User: An arginine on a helix of the antibiotic biosynthesis monooxygenase from Siminovitchia fordii faces a cluster of glutamates on the starting minibinder. What happens when the binder is edited?

Target: MYIMIRKMVVTEGNAHKVIEQFSKEGIIEKQDGFIDVTVMKEKARRGEETVVAMIRWESEDHWKNWEKSDAHLAGHRAKKEQPKPDYLLRTEVSMYTVQTIKKAAN

Starting binder: MSLEELEERIKDILRRVYFRDPWYGFFSLSVPLSGARALPLREFYEIAIESYEDKRDLMTPEERREFERLARELEEFVRAQ

Structure prediction before any mutation:
């Protein structure tokens, strides 16, 4: 299992815009090896809000295949004419190979 | 080099380059269902060239040289249609 963690920091009051954008149905949910996306919000701090998206894939190869897909490339072309939102202050991405999962008892 | 191998090499460079973009993925998780289609060769070539012009500053010198070489080979396939 392979996980992308995407952290997005926005100006206060704008986290809902990011959450709404990632709540829409998209083609990623139909991709081979896609498991789910979890979208999380941290409590606001001094003029900023943080949204985290956790994307789970069955394997690193499934993630690479998505990133190389025609749909993903066409999506980047379609979005390059859109201005960067002024409320999006910074973003960072990290990738993880899952080592263990502890499940709830019962 | 076969067209399939050429496309795969170009796609792999673009994958690495887009991953380095600080704004990458803000839009990638929201690709709409209407974007779900195969890219014809000419359209793929146009995307490759546009992506190079837009993102070459995120490429290593080696990646830029390799991408330019692959793009010239891809153009030969486009012209042969």
């Amino acid at each position: 299992m392979y996980i992308m963690i995407r952290k997005m920091v926005v100006t206060e009051g704008n986290a809902h815009k990011v959450i709404e954008q990632f709540s829409k149905e998209g083609i990623i949910e139909k991709q081979d090896g896609f498991i789910d996306v979890t979208v999380m919000k941290e409590k606001a701090r001094r003029g900023e809000e943080t949204v985290v998206a956790m994307i789970r894939w069955e394997s690193e190869d499934h993630w690479k295949n998505w990133e190389k897909s025609d749909a993903h490339l066409a999506g980047h072309r379609a979005k390059k004419e859109q201005p960067k939102p002024d409320y999006l202050l910074r973003t960072e991405v990290s990738m993880y190979t899952v080592q263990t999962i502890k499940k709830a008892a019962n | 080099m076969s067209l399939e191998e050429l496309e795969e090499r170009i796609k792999d460079i673009l994958r690495r380059v887009y991953f380095r973009d600080p704004w990458y993925g803000f839009f990638s998780l929201s690709v709409p269902l209407s974007g779900a289609r195969a890219l014809p060769l000419r359209e793929f070539y146009e995307i490759a060239i546009e992506s190079y012009e837009d993102k070459r500053d995120l490429m290593t010198p080696e990646e830029r040289r390799e991408f330019e070489r692959l793009a010239r080979e891809l153009e030969e396939f486009v012209r042969a249609q």

Reply: The structures and binding effects here are all computed, and only experiments could confirm them. Edited residues belong to the binder, and the residues they touch belong to the target.

User: What about Gly35Phe, at a loop glycine that grazes target Ala71?

Reply: This variant is a much poorer predicted binder, with no reliable placement on the target. The loop may struggle to accommodate a ring in this sequence context.

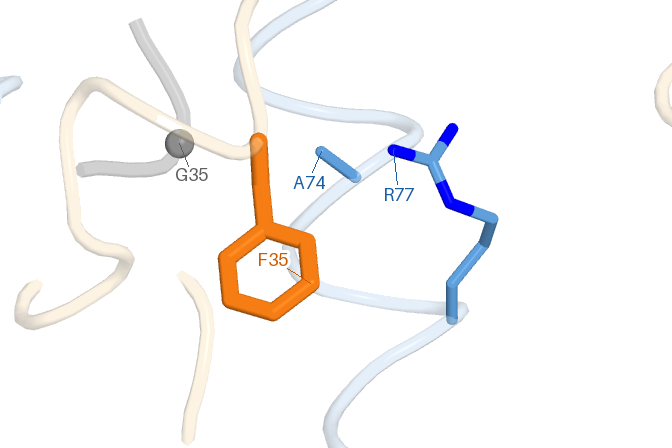
Gly35Phe near target Ala74 and Arg77, with the old side chain gray, the new one orange and target residues blue. Dashes in these pictures mark polar contacts in a single prediction; some don't hold up in repeat predictions, and the text doesn't count them.

User: And Pro22Asp? That loop proline lightly brushes target Thr91.

Reply: It is computed to be strongly unfavorable, leaving the binding mode uncertain. Proline's rigidity may shape the loop.

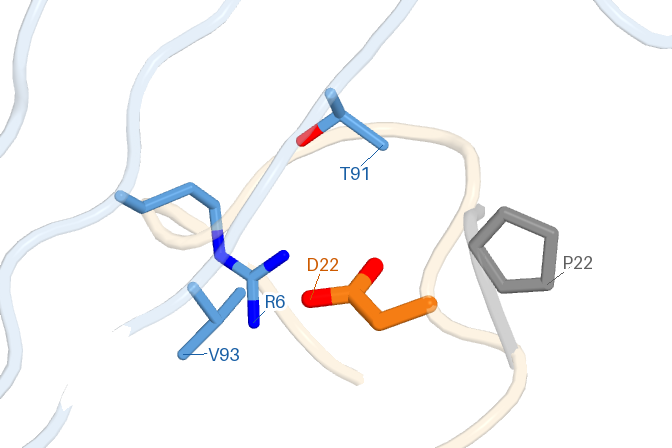
Pro22Asp, overlaid on the earlier pose, near target Arg6, Thr91 and Val93.

User: Consider Arg15Tyr + Phe19Asp + Trp23Ile + Val31Ser. Arg15 lies against target Lys64, Glu67 and Lys68; Phe19 against Trp63, Val93 and Met95; Trp23 against Lys84 and Leu88 through Thr91. Val31 touches Trp66 and pairs backbones with Ile27.

Reply: The result is a far poorer predicted binder, without a dependable pose. Putting aspartate into a hydrophobic patch is one plausible cost.

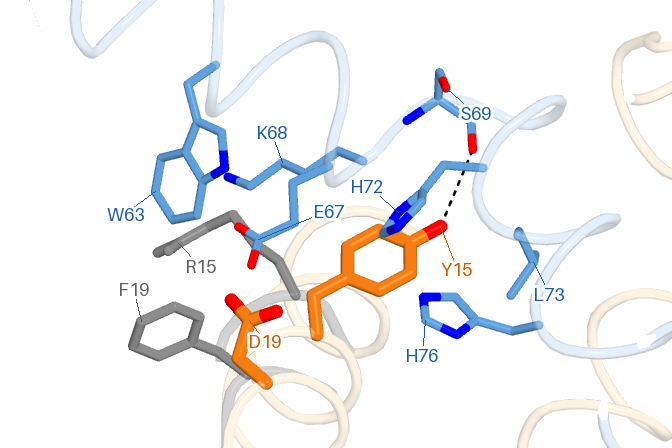
Arg15Tyr + Phe19Asp near target Trp63, Glu67 and Lys68.

User: What does Trp23Gln do alone, given tryptophan's contacts around target Leu88?

Reply: That edit is computed to be highly unfavorable, and no clear complex emerges. Glutamine probably cannot replace the broad ring surface.

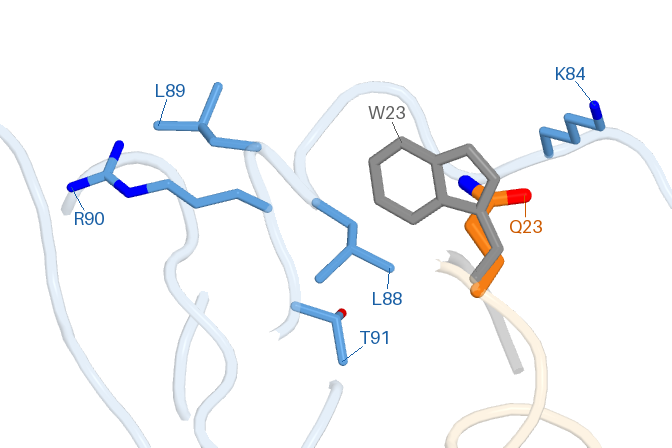
Trp23Gln near target Lys84, Leu88 and Arg90.

User: Take Glu8Ser + Ser30Val + Phe44Pro + Glu50Arg. The glutamates pair with target Lys68 and Arg77 respectively, Ser30 hydrogen-bonds to Gln21 and Lys79, and Phe44 touches Leu73.

Reply: This is a much poorer predicted binder, with no settled pose. Lost salt bridges and a proline within a helix could both contribute.

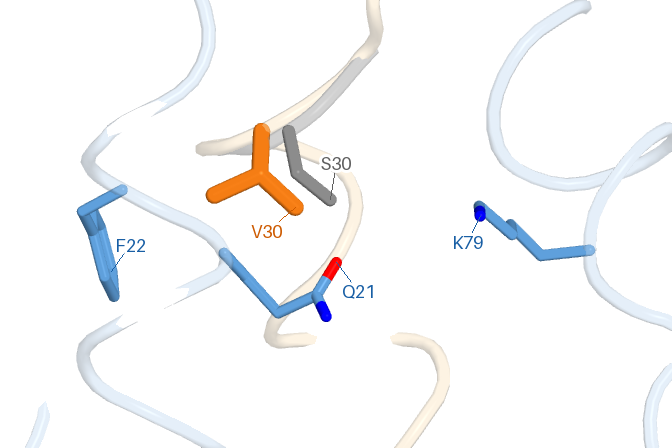
Ser30Val near target Gln21, Phe22 and Lys79.

User: How about Lys11Arg? The lysine touches target Lys68 and Leu73 and forms a salt bridge with Asp70.

Reply: The variant is a better predicted binder and becomes the best design so far. Arginine keeps those contacts and adds a hydrogen bond to the target's Lys68 backbone, probably because its guanidinium group can serve several acceptors at once.

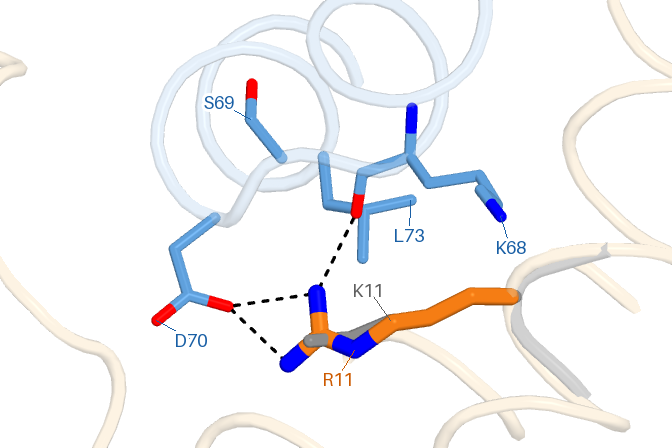
Lys11Arg near target Lys68, Asp70 and Leu73.

User: Next is Phe19Ile + Gly35Phe + Leu39Ile + Lys55Tyr. Phe19 covers the target's Trp63 patch, Gly35 grazes Ala71, Leu39's backbone bonds to Asp70, and Lys55 has no lasting partner.

Reply: Together these are computed to be favorable and carry forward. Ile19 touches target Trp63 and Met95, Ile39 keeps the backbone bond, and Tyr55 hydrogen-bonds to His76. Phe35 covers Ala71, Ala74, Gly75 and Ala78, whose small size leaves room for a ring. Since Gly35Phe alone is unfavorable, its effect apparently depends on the other changes.

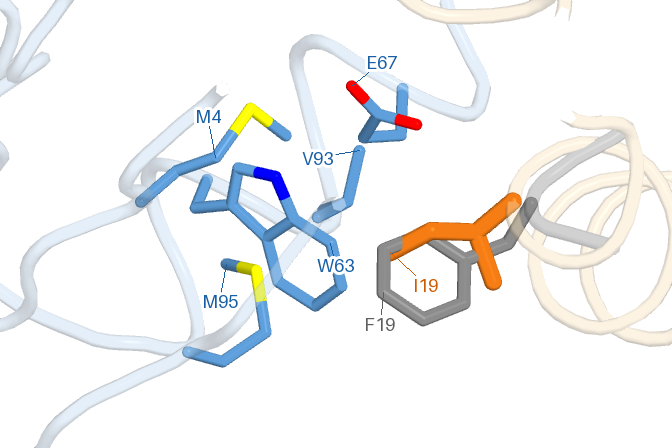
Phe19Ile near target Trp63, Val93 and Met95.

User: What of Arg15Phe + Tyr18Leu + Glu43Gln + Glu46Asp? Arg15 lies along target Lys64, Glu67 and Lys68, Tyr18 touches Leu73 and His76, and both glutamates pair with Arg77.

Reply: They give a far poorer predicted binder. Phe15 adds contact with target Trp63, but Leu18 hardly reaches His76, and neither Gln43 nor Asp46 bridges to Arg77. Lost reach and charge probably outweigh the gain.

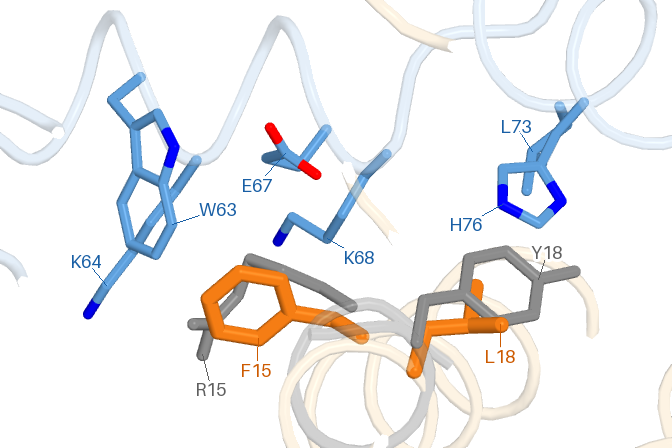
Arg15Phe + Tyr18Leu near target Trp63, Leu73 and His76.

User: And Arg11Met + Tyr24Asn + Ser28Leu + Ile47Tyr? Arg11 pairs with target Asp70, Tyr24 bonds to Glu67 and touches His72 and His76, Ser28 meets His72, and Ile47 touches Leu73 and Arg77.

Reply: The set is computed to be very unfavorable, with no convincing placement. Removing the polar links to target Asp70 and Glu67 may be responsible.

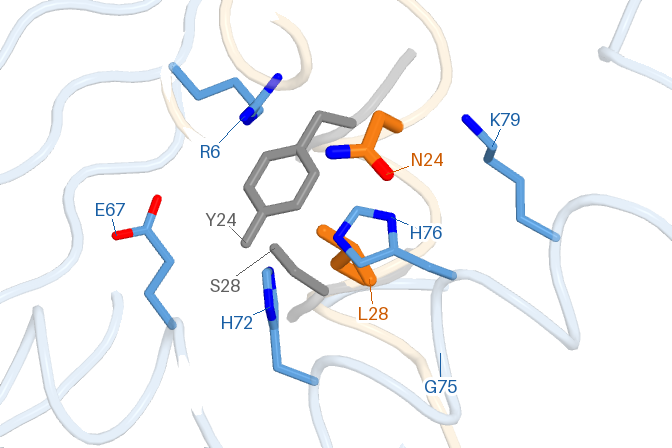
Tyr24Asn + Ser28Leu near target Glu67, His72 and His76.

User: Consider Glu8Asp + Ser30Tyr. Glu8 pairs with target Lys68, and Ser30 hydrogen-bonds to Gln21.

Reply: This makes a better predicted binder, now the best design so far. Asp8 keeps the salt bridge, while Tyr30 lies along target Lys24, Glu25 and Gly26 and bonds to the Glu25 backbone. Binder Phe27 also gains contact with target His76 and Lys80, so the benefit may be spread out.

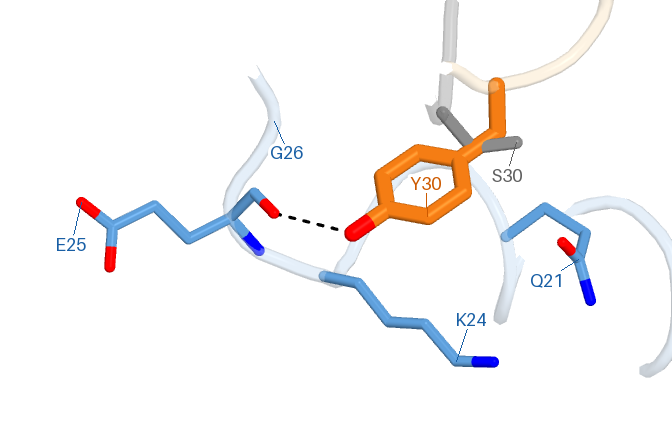
Ser30Tyr near target Lys24, Glu25 and Gly26.

User: What about Tyr18Glu + Tyr24Trp + Phe26Trp + Glu43Val? Tyr18 touches target Leu73 and His76; Tyr24 touches Met4 and Val93 and bonds to Glu67; Phe26 meets Lys84, Pro85 and Leu88; Glu43 now only skims Arg77.

Reply: A much poorer predicted binder results. Glu18 bonds to target His72 and His76 but sits near the like-charged Glu67. Trp24 moves to Lys79, losing the Glu67 bond, Trp26 shifts toward Arg6 and Phe22, and Val43 makes little contact. The larger rings may not fit the original niches.

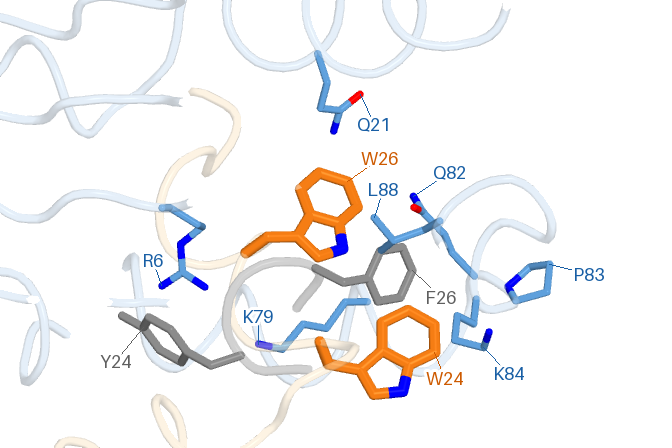
Tyr24Trp + Phe26Trp near target Arg6, Lys79 and Leu88.

User: Take Gly25Leu + Val31Pro + Ala36Val + Glu50Arg. Gly25's backbone bonds to target Arg6, Val31 pairs backbones with Ile27, Ala36 touches Ile27, and Glu50 pairs with Arg77.

Reply: These are computed to be strongly unfavorable, and the pose is unresolved. Proline cannot donate a backbone hydrogen bond, and Arg50 may repel target Arg77.

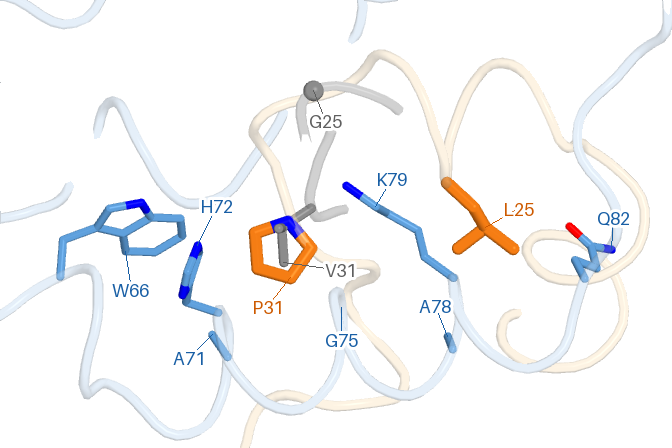
Gly25Leu + Val31Pro near target Trp66, Ala71 and His72.

User: And Trp23Glu + Val31Asp? Trp23 rests on target Lys84 and Leu88 through Arg90, and Val31 on Ile27, Trp66 and Ala71.

Reply: That pair yields a far poorer predicted binder with no reliable pose. Both edits put charges where nonpolar surface seems to matter.

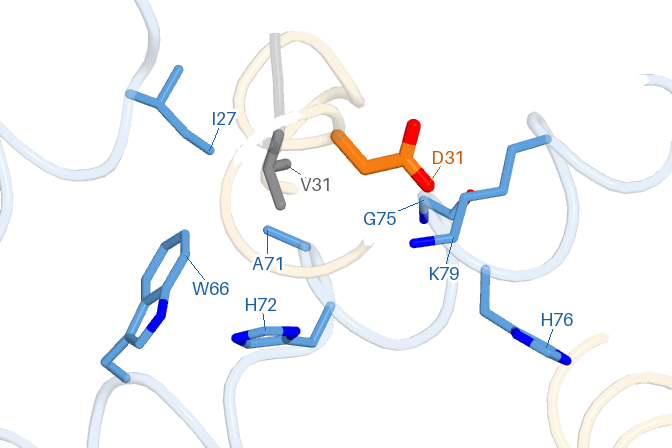
Val31Asp near target Ile27, Trp66 and Ala71.

User: What does Tyr30Ser + Glu53Arg do? Tyr30 lies along target Lys24 through Gly26, and Glu53 has no regular partner.

Reply: It is computed to be favorable and is kept. The restored serine only brushes the target, Arg53 finds no lasting partner, and binder Phe27 gains contact with target Lys84. The contacts don't explain the improvement well, but Tyr30 appears dispensable.

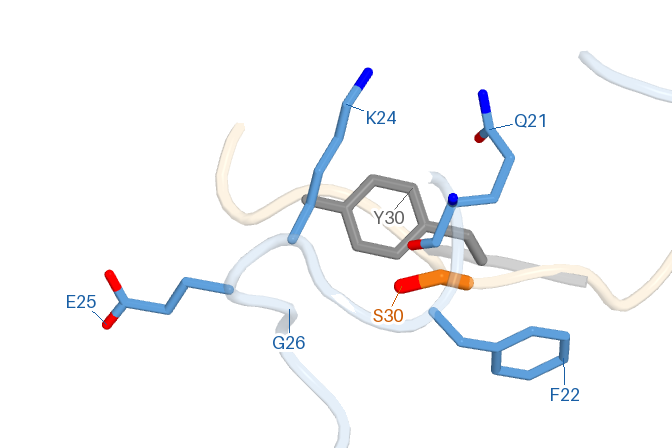
Tyr30Ser near target Gln21, Lys24 and Gly26.

User: How about Ala38Asp + Glu46Lys? Ala38 grazes target Asp70, and Glu46 pairs with Arg77.

Reply: The variant is a much poorer predicted binder, with no clear binding mode. Each edit likely sets like charges side by side.

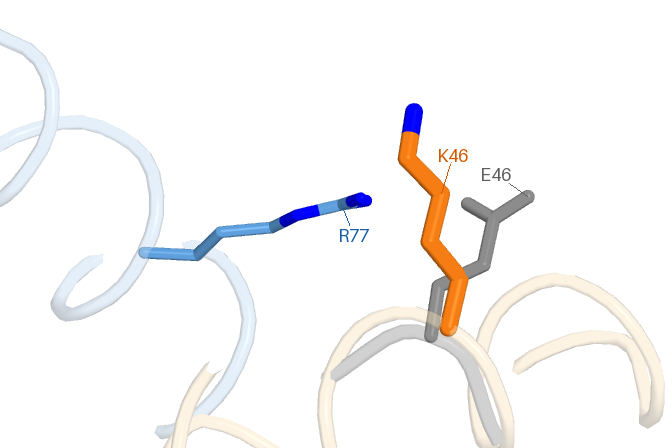
Glu46Lys, overlaid on the earlier pose, near target Arg77.

User: Consider Phe26Val + Leu29Gly + Phe35Leu + Arg37His. Phe26 touches target Lys84, Pro85 and Leu88, Leu29 meets Phe22 and Lys79, Phe35 covers the alanine-rich patch, and Arg37 skims Asp70.

Reply: This combination is computed to be highly unfavorable, leaving no trustworthy pose. The smaller side chains probably give up too much packing.

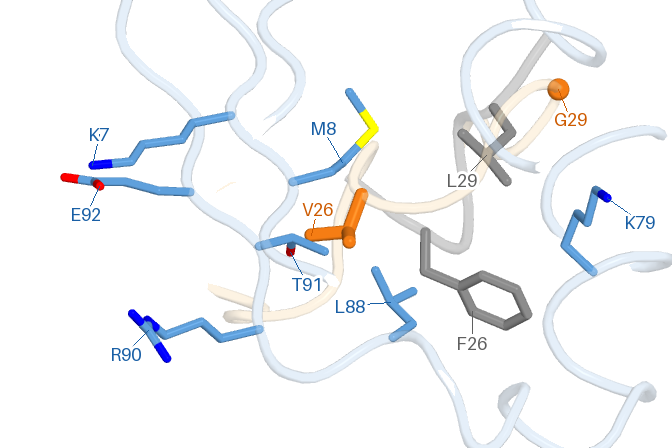
Phe26Val + Leu29Gly, overlaid on the earlier pose, near target Met8, Lys79 and Leu88.

User: What of Gly25Val + Phe26Tyr + Phe27Tyr + Leu33Arg? Gly25's backbone now bonds to target Thr91, Phe26 sits by Pro85, Phe27 touches His76, Lys79, Lys80 and Lys84, and Leu33 lies along Glu25 through Ile27 and Lys30.

Reply: They produce a better predicted binder and carry forward. Val25 packs against target Arg6, Met8 and Thr91. Tyr26 bonds to the Pro83 backbone, and Tyr27 keeps most of its predecessor's contacts. Arg33 forms salt bridges with Glu25 and Glu29, despite nearby Lys30. Added packing and polar links may both help, though no edit is isolated.

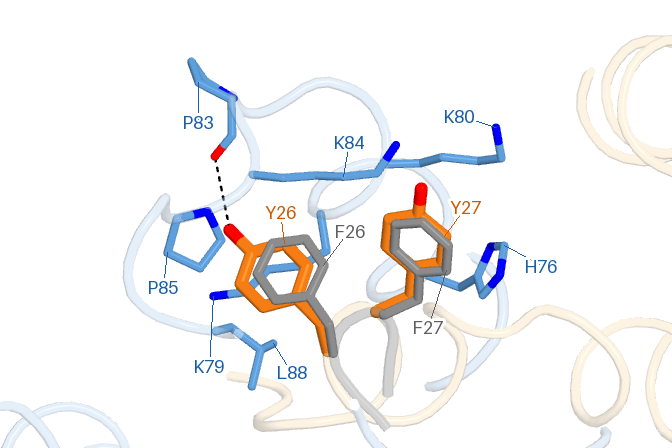
Phe26Tyr + Phe27Tyr near target His76, Lys79, Pro83 and Pro85.

User: And Arg15Asp + Tyr27Asp + Arg37Asn + Asp54Gln? Arg15 lies along target Lys64, Glu67 and Lys68, Tyr27 touches His76, Lys79 and Lys80, Arg37 skims Asp70, and Asp54 meets Lys80.

Reply: This is a far poorer predicted binder, lacking a dependable pose. Despite the nearby lysines, short aspartates probably cannot replace the lost packing.

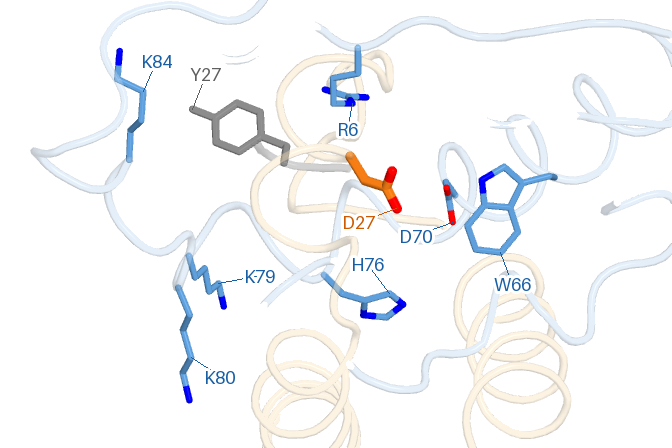
Tyr27Asp near target His76, Lys79 and Lys80.

User: Which design is best overall?

Reply: The variant that adds Gly25Val + Phe26Tyr + Phe27Tyr + Leu33Arg to the earlier retained edits. It is a far better predicted binder than the start, with a confidently modelled interface.

Final binder: MSLEELEDRIRDILRRVYIRDPWYVYYSLSVPRSFARAIPLREFYEIAIESYRDYRDLMTPEERREFERLARELEEFVRAQ

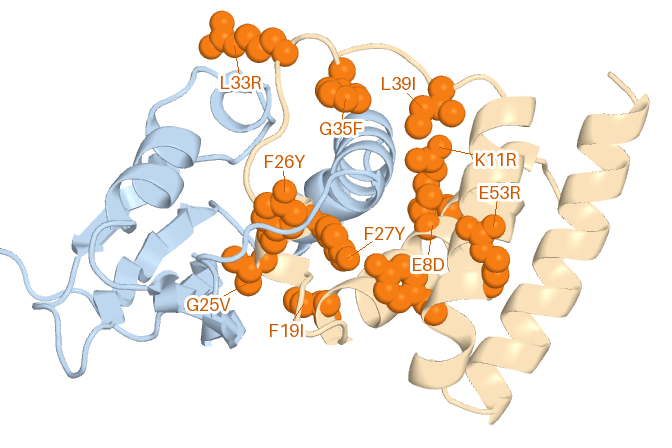
The final complex, with the target pale blue, the binder pale orange and side chains that differ from the start as orange spheres.

User: So what does this target want from a binder?

Reply: The predictions favor a hydrophobic and aromatic center: binder Ile19 against target Trp63, Trp23 against Leu88, Tyr24 bonded to Glu67, Tyr26 by Pro85, Tyr18 and Tyr27 by His76, and Val31 paired with Ile27. In the right context, Val25 fits against target Met8 and Phe35 covers the alanine-rich patch.

Around that center they favor complementary charges: binder Asp8 for target Lys68, Arg11 for Asp70, Arg33 for Glu25 and Glu29, and Glu46 and Glu50 for Arg77.

They disfavor replacing binder Pro22 with aspartate or Trp23 with glutamine. With less certainty, because the edits come in groups, they also disfavor acids at hydrophobic contacts, positive charges facing target Arg77, new prolines in a helix or at the backbone pairing, and markedly smaller or larger replacements for the central rings at binder positions 24 and 26.